# Fitting a nanobody to a ChlI/MoxR AAA lid domain protein

The target was a ChlI/MoxR AAA lid domain-containing protein, and the chain used here may represent just one domain of it.

Target sequence: MAAVHLEEKVLDYVVELGFATREPTAYGMEDLEDLIEFGTSPRATIFLARTSRARAYVQGRDFVMPDDVKAMAPLVLRHRLRTTYEADARGIDADEIMRRVLAAVPAP

Starting nanobody (VHH) sequence: EVQLVESGGGLVQPGRSLTLSCAASGFTISDYLMGWYRQAPGKQRELVAAILDDDTFYADSVKGRFTISRDNAKNSIYLQMNSLRPEDTALYYCAAHDIDTDRSYWGQGTQVTVSS

Here is the predicted structure of the unmutated complex.
């Protein structure tokens, strides 16, 4: 049993963030369809959950909050997605893409 | 035998820098949430900085001044402390946390004293 609890609704949020980078139109982000060449893999979900639990742990909690996921998602996921040439030409990097993803995907 | 050995503490003037080192043996640090904690006299021990994989975490009081790093080849973590203040005076501990269990390992500490 893990020392830091990750309840189902928060885990679903972690999964949905990864899905949103792969299927942005499913989350109403049609403008990102041309900016993301490769979204994050399902393995990124494992890493985001792990580091979100680490953030909760260092803050003295034994459970993950949605704010832990929001804080860690750009840091974990920005290296696990690939932007298109159009994104590069427009000066839109992975950090900006993650900002938009976080704004569009509802937290629990 | 699991061991964490801190080094690099000392007496320094305000505004100066120090680098703390923590060498681990008996386990591989890459599998753990590695952290630096400090405890001043009469206060509770507090987290200073932590590192897991490529992700770092800092107490608000040290952000922008302290940097944690890890060298997996040397099985060591470091804490670069810049712009030291008298309130940074404390015994600094290295710790390894297995976030999948409740197991933690702690070093003996290294003293940092910031004083004129």
């Amino acid at each position: 049993m893990a020392a830091v609890h990750l309840e189902e609704k928060v885990l679903d949020y972690v999964v949905e963030l990864g899905f949103a980078t792969r299927e942005p139109t499913a989350y109403g982000m049609e403008d990102l369809e041309d900016l993301i060449e490769f979204g994050t893999s399902p393995r990124a979900t494992i890493f985001l959950a792990r580091t979100s639990r680490a953030r909760a742990y260092v803050q003295g909690r034994d459970f993950v909050m949605p704010d832990d996921v929001k804080a860690m998602a750009p840091l974990v996921l920005r290296h696990r997605l690939r932007t298109t040439y159009e994104a590069d030409a427009r000066g839109i990097d992975a950090d900006e893409i993650m900002r938009r993803v976080l704004a569009a995907v509802p937290a629990p | 035998e699991v061991q964490l050995v801190e080094s690099g503490g000392g007496l320094v003037q305000p505004g100066r820098s120090l680098t703390l080192s923590c060498a681990a043996s008996g386990f591989t640090i890459s599998d753990y949430l590695m952290g630096w904690y400090r405890q001043a006299p009469g206060k509770q021990r507090e987290l200073v900085a932590a590192i897991l994989d490529d992700d770092t975490f800092y107490a608000d009081s040290v952000k922008g001044r302290f940097t944690i790093s890890r060298d997996n080849a040397k099985n060591s973590i470091y804490l670069q402390m810049n712009s030291l203040r008298p309130e940074d005076t404390a015994l600094y501990y290295c710790a390894a946390h297995d976030i999948d269990t409740d197991r933690s390992y702690w070093g003996q500490g290294t003293q940092v004293t910031v004083s004129s």

The site was mostly helical. On the target's helices, the basic residues R50, R53 and R55 lay alongside T51 and the largely hydrophobic A54, Y57, V58, M72, L75 and V76, while loops supplied M1 to V4 and R80. Numbering runs sequentially along each chain and follows no antibody convention.

Each round applied one or more substitutions to the running best, initially the starting nanobody. All structures were modeled, and the effects on binding are estimates that no experiment has tested.

## CDR1, CDR2 and the helix around target A54

Round 1 made D31→N/L33→N/L52→F/D102→G. Binder L33 had rested against target A54, Y57 and V58, and L52 against R50 and A54, while D31 and D102 grazed R50 and A3, respectively. The variant was a poorer predicted binder and could not be placed reliably on the target. Polar asparagine may have suited the hydrophobic patch badly, though its effect was not isolated.

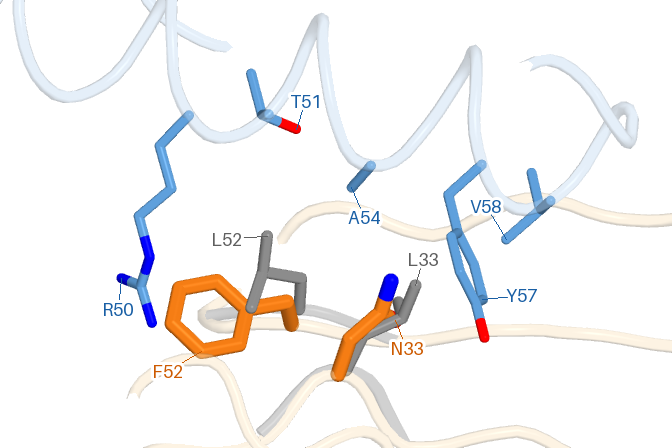
L52→F/L33→N laid onto the earlier pose, with old side chains gray, new ones orange and target R50, T51, A54, Y57 and V58 blue. These views use one predicted model apiece and draw its polar contacts as dashes; the text goes by what most predictions agree on, which may be fewer bonds.

In round 2, F57→I/H97→Q replaced two binder rings: F57 had covered target A54, R55, V58 and M72, and H97 had both packed against and hydrogen-bonded to target Y57. The pair was predicted to be damaging. No dependable binding geometry emerged, but losing two flat packing surfaces was a plausible cause.

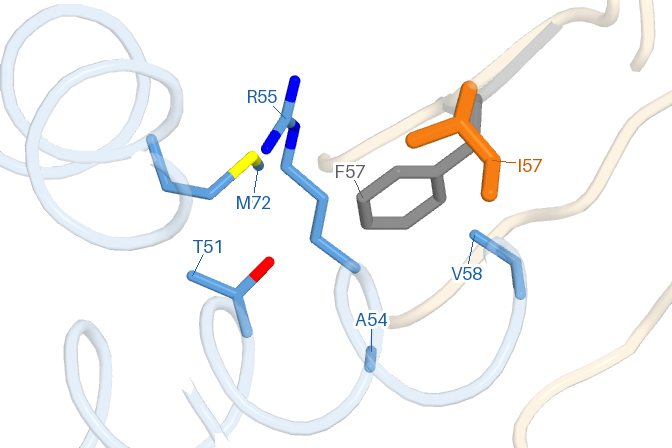
F57→I superimposed on the earlier pose, near target A54, R55, V58 and M72.

Round 3 tried L52→F/D100→N, altering the leucine beside target R50 and A54 and the aspartate that formed a salt bridge with target R53. This gave a poorer predicted binder whose placement was uncertain. Either the added bulk or the lost charge could have been responsible.

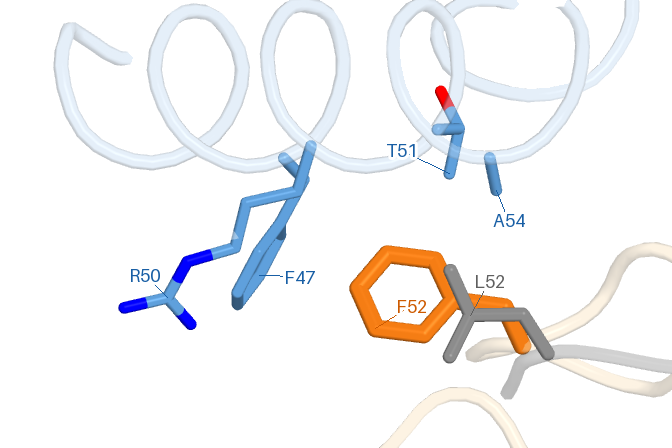
L52→F with target F47, R50, T51 and A54.

L52→E stood alone in round 4, at the same contact with target R50 and A54. It was predicted to be damaging, and the new contacts could not be established. Glutamate might seem a natural partner for a nearby arginine, but the result suggested that leucine's nonpolar packing mattered more here.

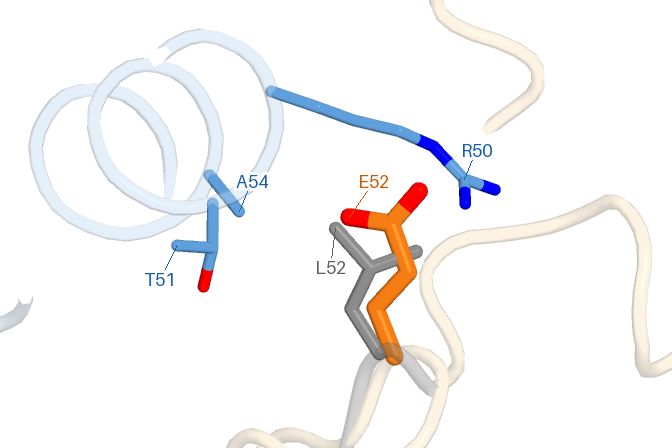
L52→E laid onto the earlier pose, beside target R50, T51 and A54.

## CDR3 and CDR2 around target R53 and Y57

Round 5 combined F57→Y/H97→L/I99→L/D102→L. Binder F57 had covered the target's V58 and M72 patch, H97 had engaged Y57, and D102 had brushed A3. Binder I99 had leaned on target R50 and made a backbone hydrogen bond to R53. The combination was a poorer predicted binder. With no trustworthy model of the complex, the cause stayed unresolved.

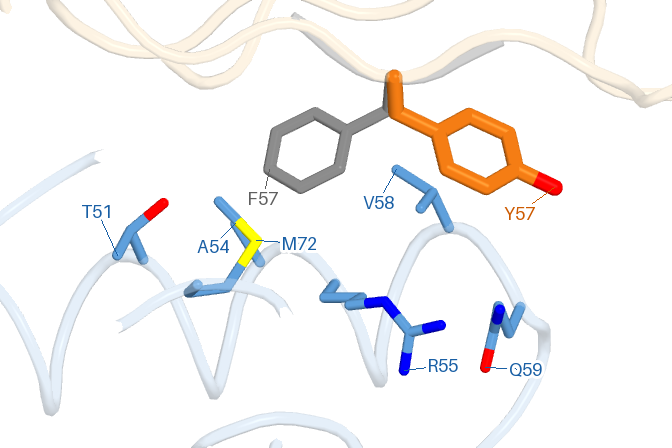
Binder F57→Y overlaid on the earlier pose, among target A54, R55, V58, Q59 and M72.

Round 6 made only I99→Y, at the residue contacting target R50 and R53. The substitution was predicted to be damaging and left the binding orientation unclear. A large, rigid ring may not have fitted where CDR3 approached the helix.

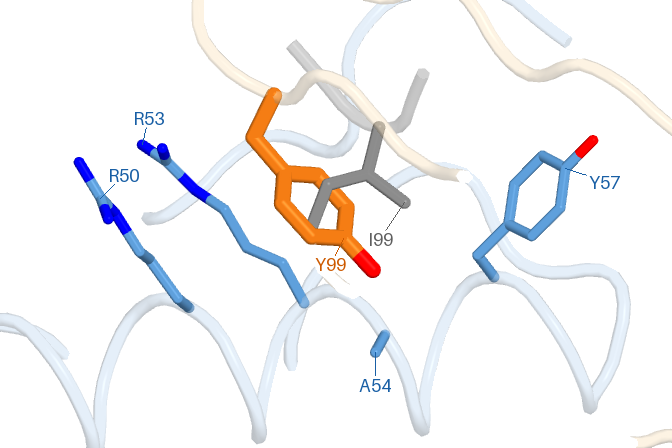
I99→Y with target R50, R53, A54 and Y57.

With F57→L/H97→V, round 7 revisited the binder's rings over target V58 and Y57. A poorer predicted binder resulted, with no convincing placement. Both replacements were hydrophobic, which suggested that nonpolar character alone could not stand in for the rings' shape or histidine's hydrogen bond.

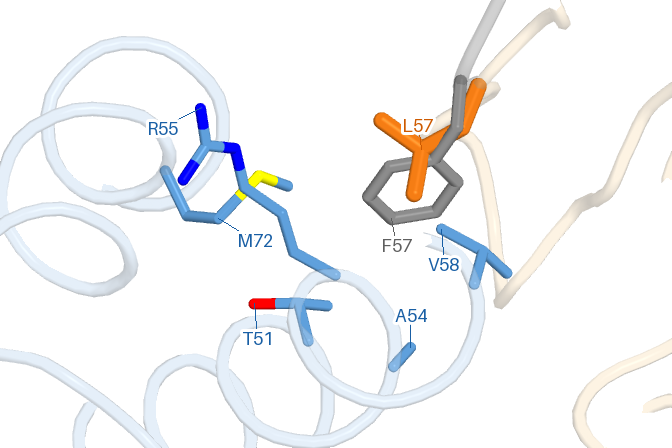
F57→L near target T51, A54, R55, V58 and M72.

Round 8 introduced D31→V/D53→Y/D100→K/T101→I. Binder D53 and D100 had formed salt bridges with target R50 and R53, whereas D31 and T101 only skimmed R50 and A3. The set was predicted to be damaging. Its contacts were uncertain, but removing three acids and adding a lysine probably made a worse electrostatic match to the arginines.

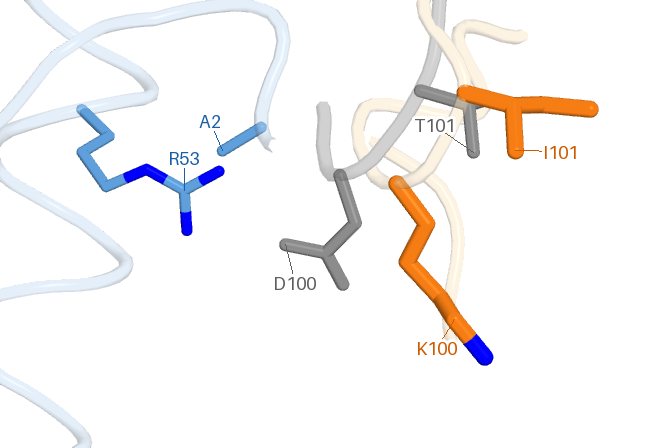
D100→K/T101→I placed on the earlier pose, beside target A2 and R53.

In round 9, D53→G/F57→L/H97→I/I99→L changed the binder's salt bridge partner for target R50, its rings at V58 and Y57, and its isoleucine against R50. The variant was a poorer predicted binder without a well-defined complex. Lost charge pairing and lost ring packing could both have contributed.

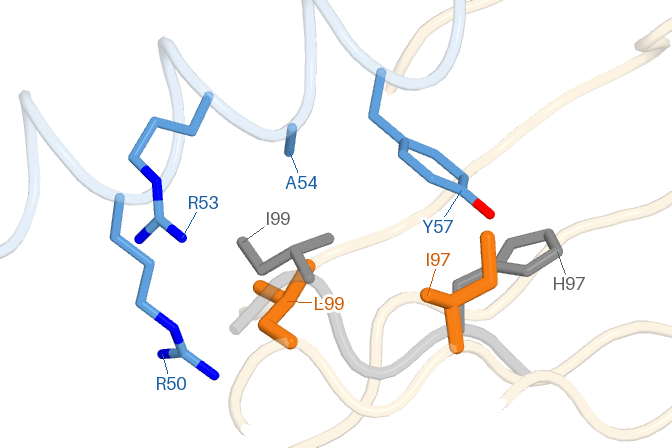
I99→L/H97→I laid onto the earlier pose, with target R50, R53, A54 and Y57.

## The edges of the site, from target M72 to A3

Round 10 applied L52→N/D55→P/F57→V/D102→G. Binder D55 had hydrogen-bonded to target T51 and touched M72, L52 and F57 had shared target A54, and D102 had lain at the fringe near A3. These substitutions were predicted to be damaging, and the modeled arrangement was unreliable. Proline may have distorted CDR2 while the neighboring changes reduced its hydrophobic surface.

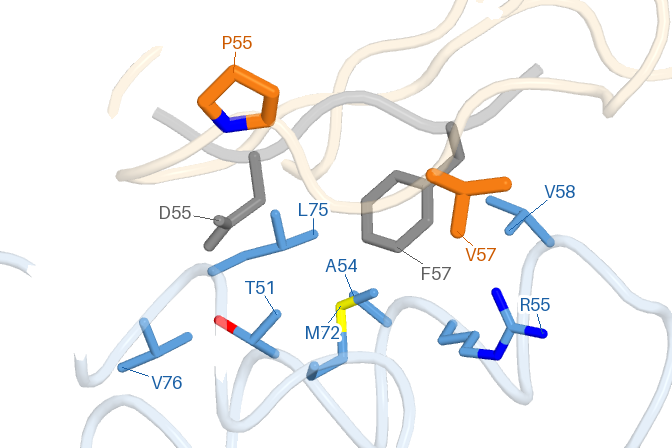
F57→V/D55→P with target T51, A54, R55, V58, M72, L75 and V76.

Round 11 paired D100→K/T101→H, at the salt bridge to target R53 and a glancing contact with A3. The outcome was a poorer predicted binder. Although its position on the target was doubtful, repulsion between the new lysine and target R53 offered a reasonable explanation.

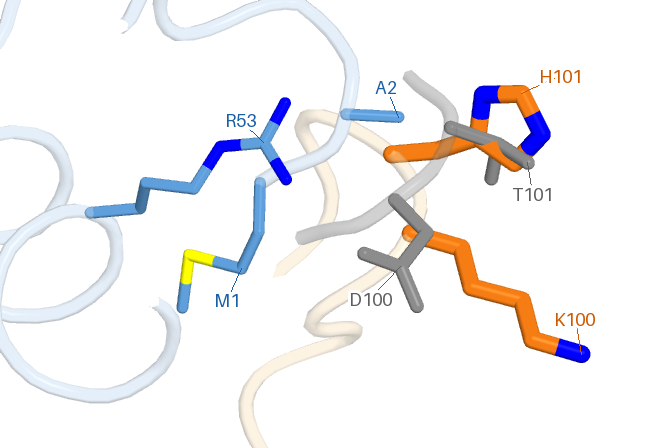
D100→K/T101→H beside target M1, A2 and R53.

D31→R/D100→W followed in round 12, replacing one aspartate at the margin of target R50 and another paired with R53. The change was predicted to be damaging, with no secure placement. Making the binder more positive near two arginines was probably unhelpful, as tryptophan's bulk may also have been.

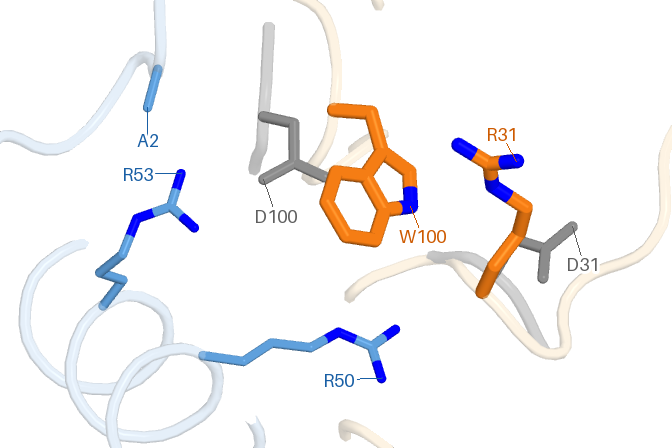
D100→W/D31→R overlaid on the earlier pose, near target A2, R50 and R53.

Round 13 tested D55→G/S104→L. Binder D55 had contacted target T51 and M72, and S104 had just reached target Y57. This was a poorer predicted binder whose contacts could not be assigned. Glycine would remove the side-chain contacts and might loosen CDR2, although the leucine could not be excluded as a cause.

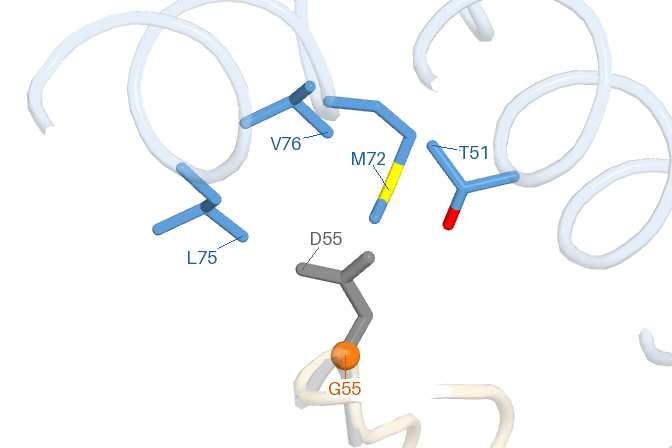
D55→G on the earlier pose, with target T51, M72, L75 and V76.

## The hydrophobic face and its neighboring arginines

In round 14, D31→Q/L33→Y altered CDR1 where it brushed target R50 and packed against A54, Y57 and V58. The pair was predicted to be damaging and yielded no clear binding mode. Tyrosine may have crowded a space suited to leucine. The starting design was still the running best.

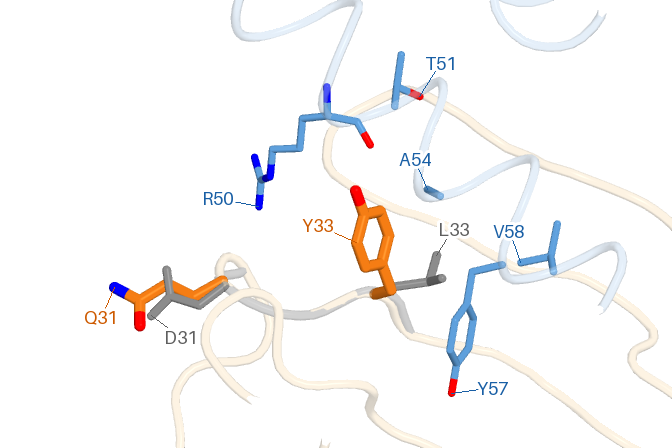
L33→Y/D31→Q superimposed on the earlier pose, near target R50, A54, Y57 and V58.

Round 15 made D55→Y/F57→T/H97→L/I99→L. In CDR2, D55 had bonded to target T51 and F57 had covered A54, R55, V58 and M72. In CDR3, H97 had engaged target Y57, and I99 had contacted R50 and R53. The variant was a better predicted binder and became the running best.

Binder Y55 now lay against target A54, R55 and M72, taking over much of the phenylalanine's surface, while T57 touched only V58. Binder L97 packed on target Y57 without a hydrogen bond. L99 kept the backbone bond to target R53, added a backbone-to-backbone bond with A3, and nestled against R53, A54 and Y57. Elsewhere, binder S30 gained a backbone hydrogen bond to target R50, and D53 and D102 packed on target T51 and A3. The new packing probably outweighed the losses, but no single substitution could be credited: H97→L/I99→L had also appeared in the poorer variant of round 5.

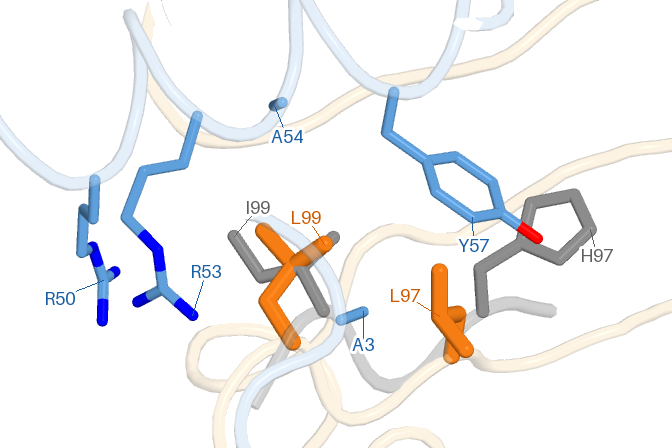
I99→L/H97→L with target A3, R50, R53, A54 and Y57.

Round 16 applied T57→F/D102→G to that design, in which the threonine touched target V58 and the aspartate rested on A3. The pair was predicted to be advantageous and was carried forward.

Binder F57 again spanned target A54, R55, V58 and M72, while G102 only grazed M1 to A3. Binder Y37 gained a hydrogen bond to target Y57, L52 reached T51, and Y55 reached V76. The S30 bond was lost, as were the contacts of binder L52 with target A54 and binder D53 with target T51. Having two aromatic rings on the hydrophobic patch seemed the likeliest benefit, though the glycine may have contributed.

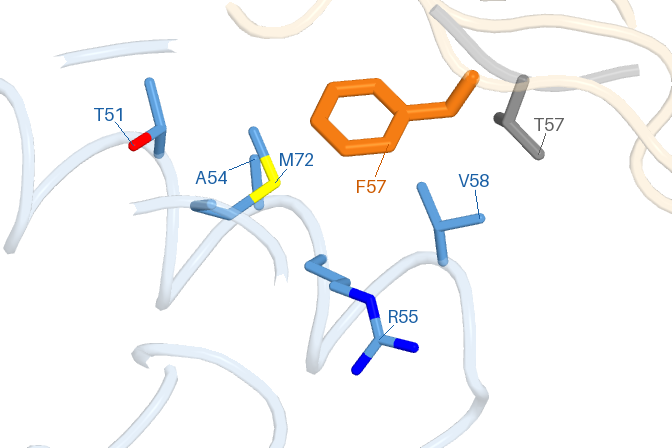
T57→F among target T51, A54, R55, V58 and M72.

Round 17 made the single substitution L97→H, where leucine had packed against target M1 and Y57. A better predicted binder resulted and took over as the running best. The restored histidine both packed on and hydrogen-bonded to target Y57, while binder Y37 lost its bond to that residue and L52 regained target A54. Histidine probably suited the tyrosine because it offered a ring surface and a polar partner together.

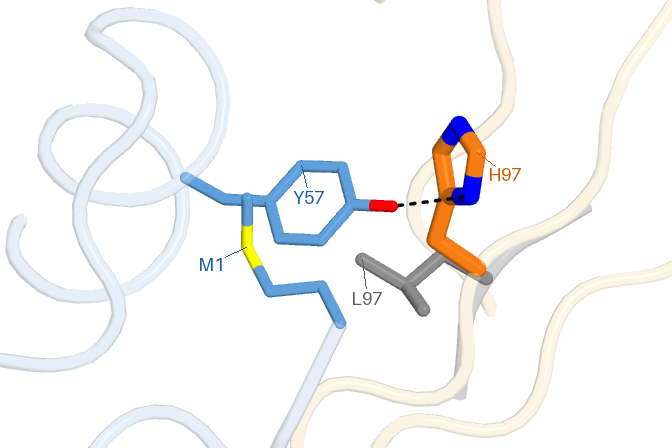
L97→H beside target M1 and Y57.

In round 18, D53→E lengthened the binder acid paired with target R50. It was predicted to be tolerated, making little difference, and the running best kept its aspartate. Glutamate preserved the salt bridge and added packing on target F47, suggesting that charge mattered more than side-chain length.

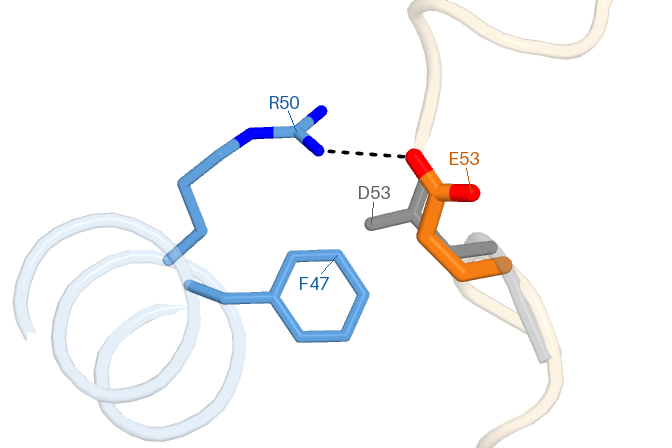
D53→E with target F47 and R50.

Round 19 combined L33→F/Y55→F/F57→E/T101→E. Binder L33 had touched target A54 and Y57, and Y55 had lain against T51, M72, L75 and V76. F57 had covered target A54, R55, V58 and M72, and T101 had skimmed A3. The variant was a poorer predicted binder and was not kept.

Binder E57 retained only target V58, and F55 took up the vacated surface while leaving L75 and V76. F33 added target V58, and E101 stayed peripheral. Binder H97 and L99 lost their hydrogen bonds to target Y57 and R53, and L52 lost T51. New contacts from binder S30, Y37 and D53 apparently did not offset these losses and the thinner hydrophobic coverage.

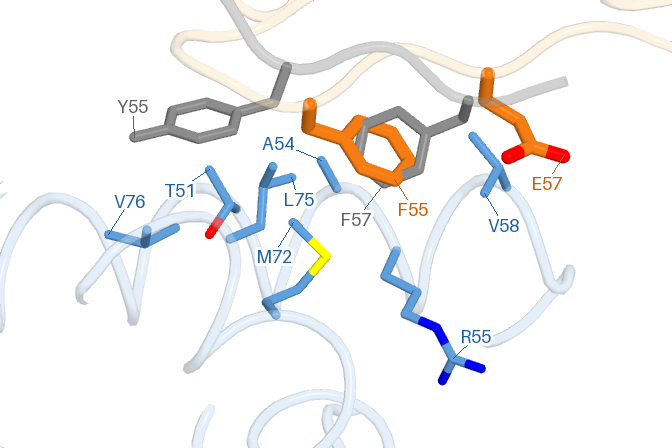
Y55→F/F57→E with target T51, A54, R55, V58, M72, L75 and V76.

## The whole interface

The best design overall came from round 17. It differed from the start by D55→Y/I99→L/D102→G and was a far better predicted binder, although its interface was modeled with only moderate confidence.

Final sequence: EVQLVESGGGLVQPGRSLTLSCAASGFTISDYLMGWYRQAPGKQRELVAAILDDYTFYADSVKGRFTISRDNAKNSIYLQMNSLRPEDTALYYCAAHDLDTGRSYWGQGTQVTVSS

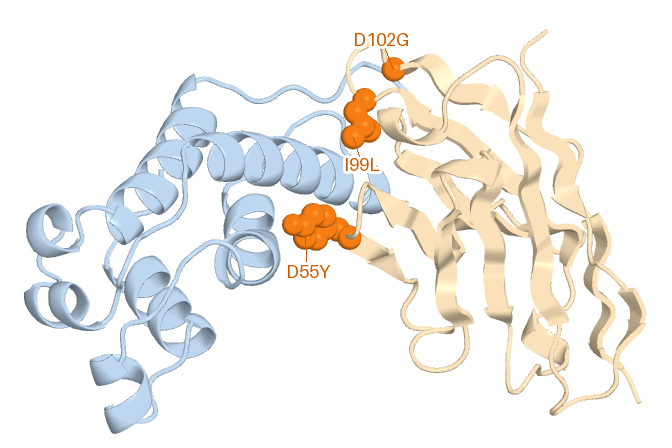
The whole final complex, with the target pale blue, the binder pale orange and side chains that differ from the start as orange spheres.

The predictions favored a binder with a hydrophobic center and acidic partners for the target's arginines. In CDR2, that meant two aromatic residues, with Y55 over target T51, M72, L75 and V76, and F57 over A54, R55, V58 and M72. Binder L33, L52 and framework L47 completed the packing along the helix. In CDR3, histidine at 97 was preferred to leucine opposite target Y57, and L99 combined helix packing with backbone hydrogen bonds to target V4 and R53. Binder D53, or equally glutamate, paired with target R50, and D100 paired with R53. The individual benefits of Y55, L99 and G102 were never isolated.

The clearest things to avoid were glutamate at binder position 52 and tyrosine at 99, each predicted to be damaging alone. Less directly, the combined substitutions argued against replacing L33, removing the acids at 53 and 100, or leaving the target's M72 patch without aromatic cover.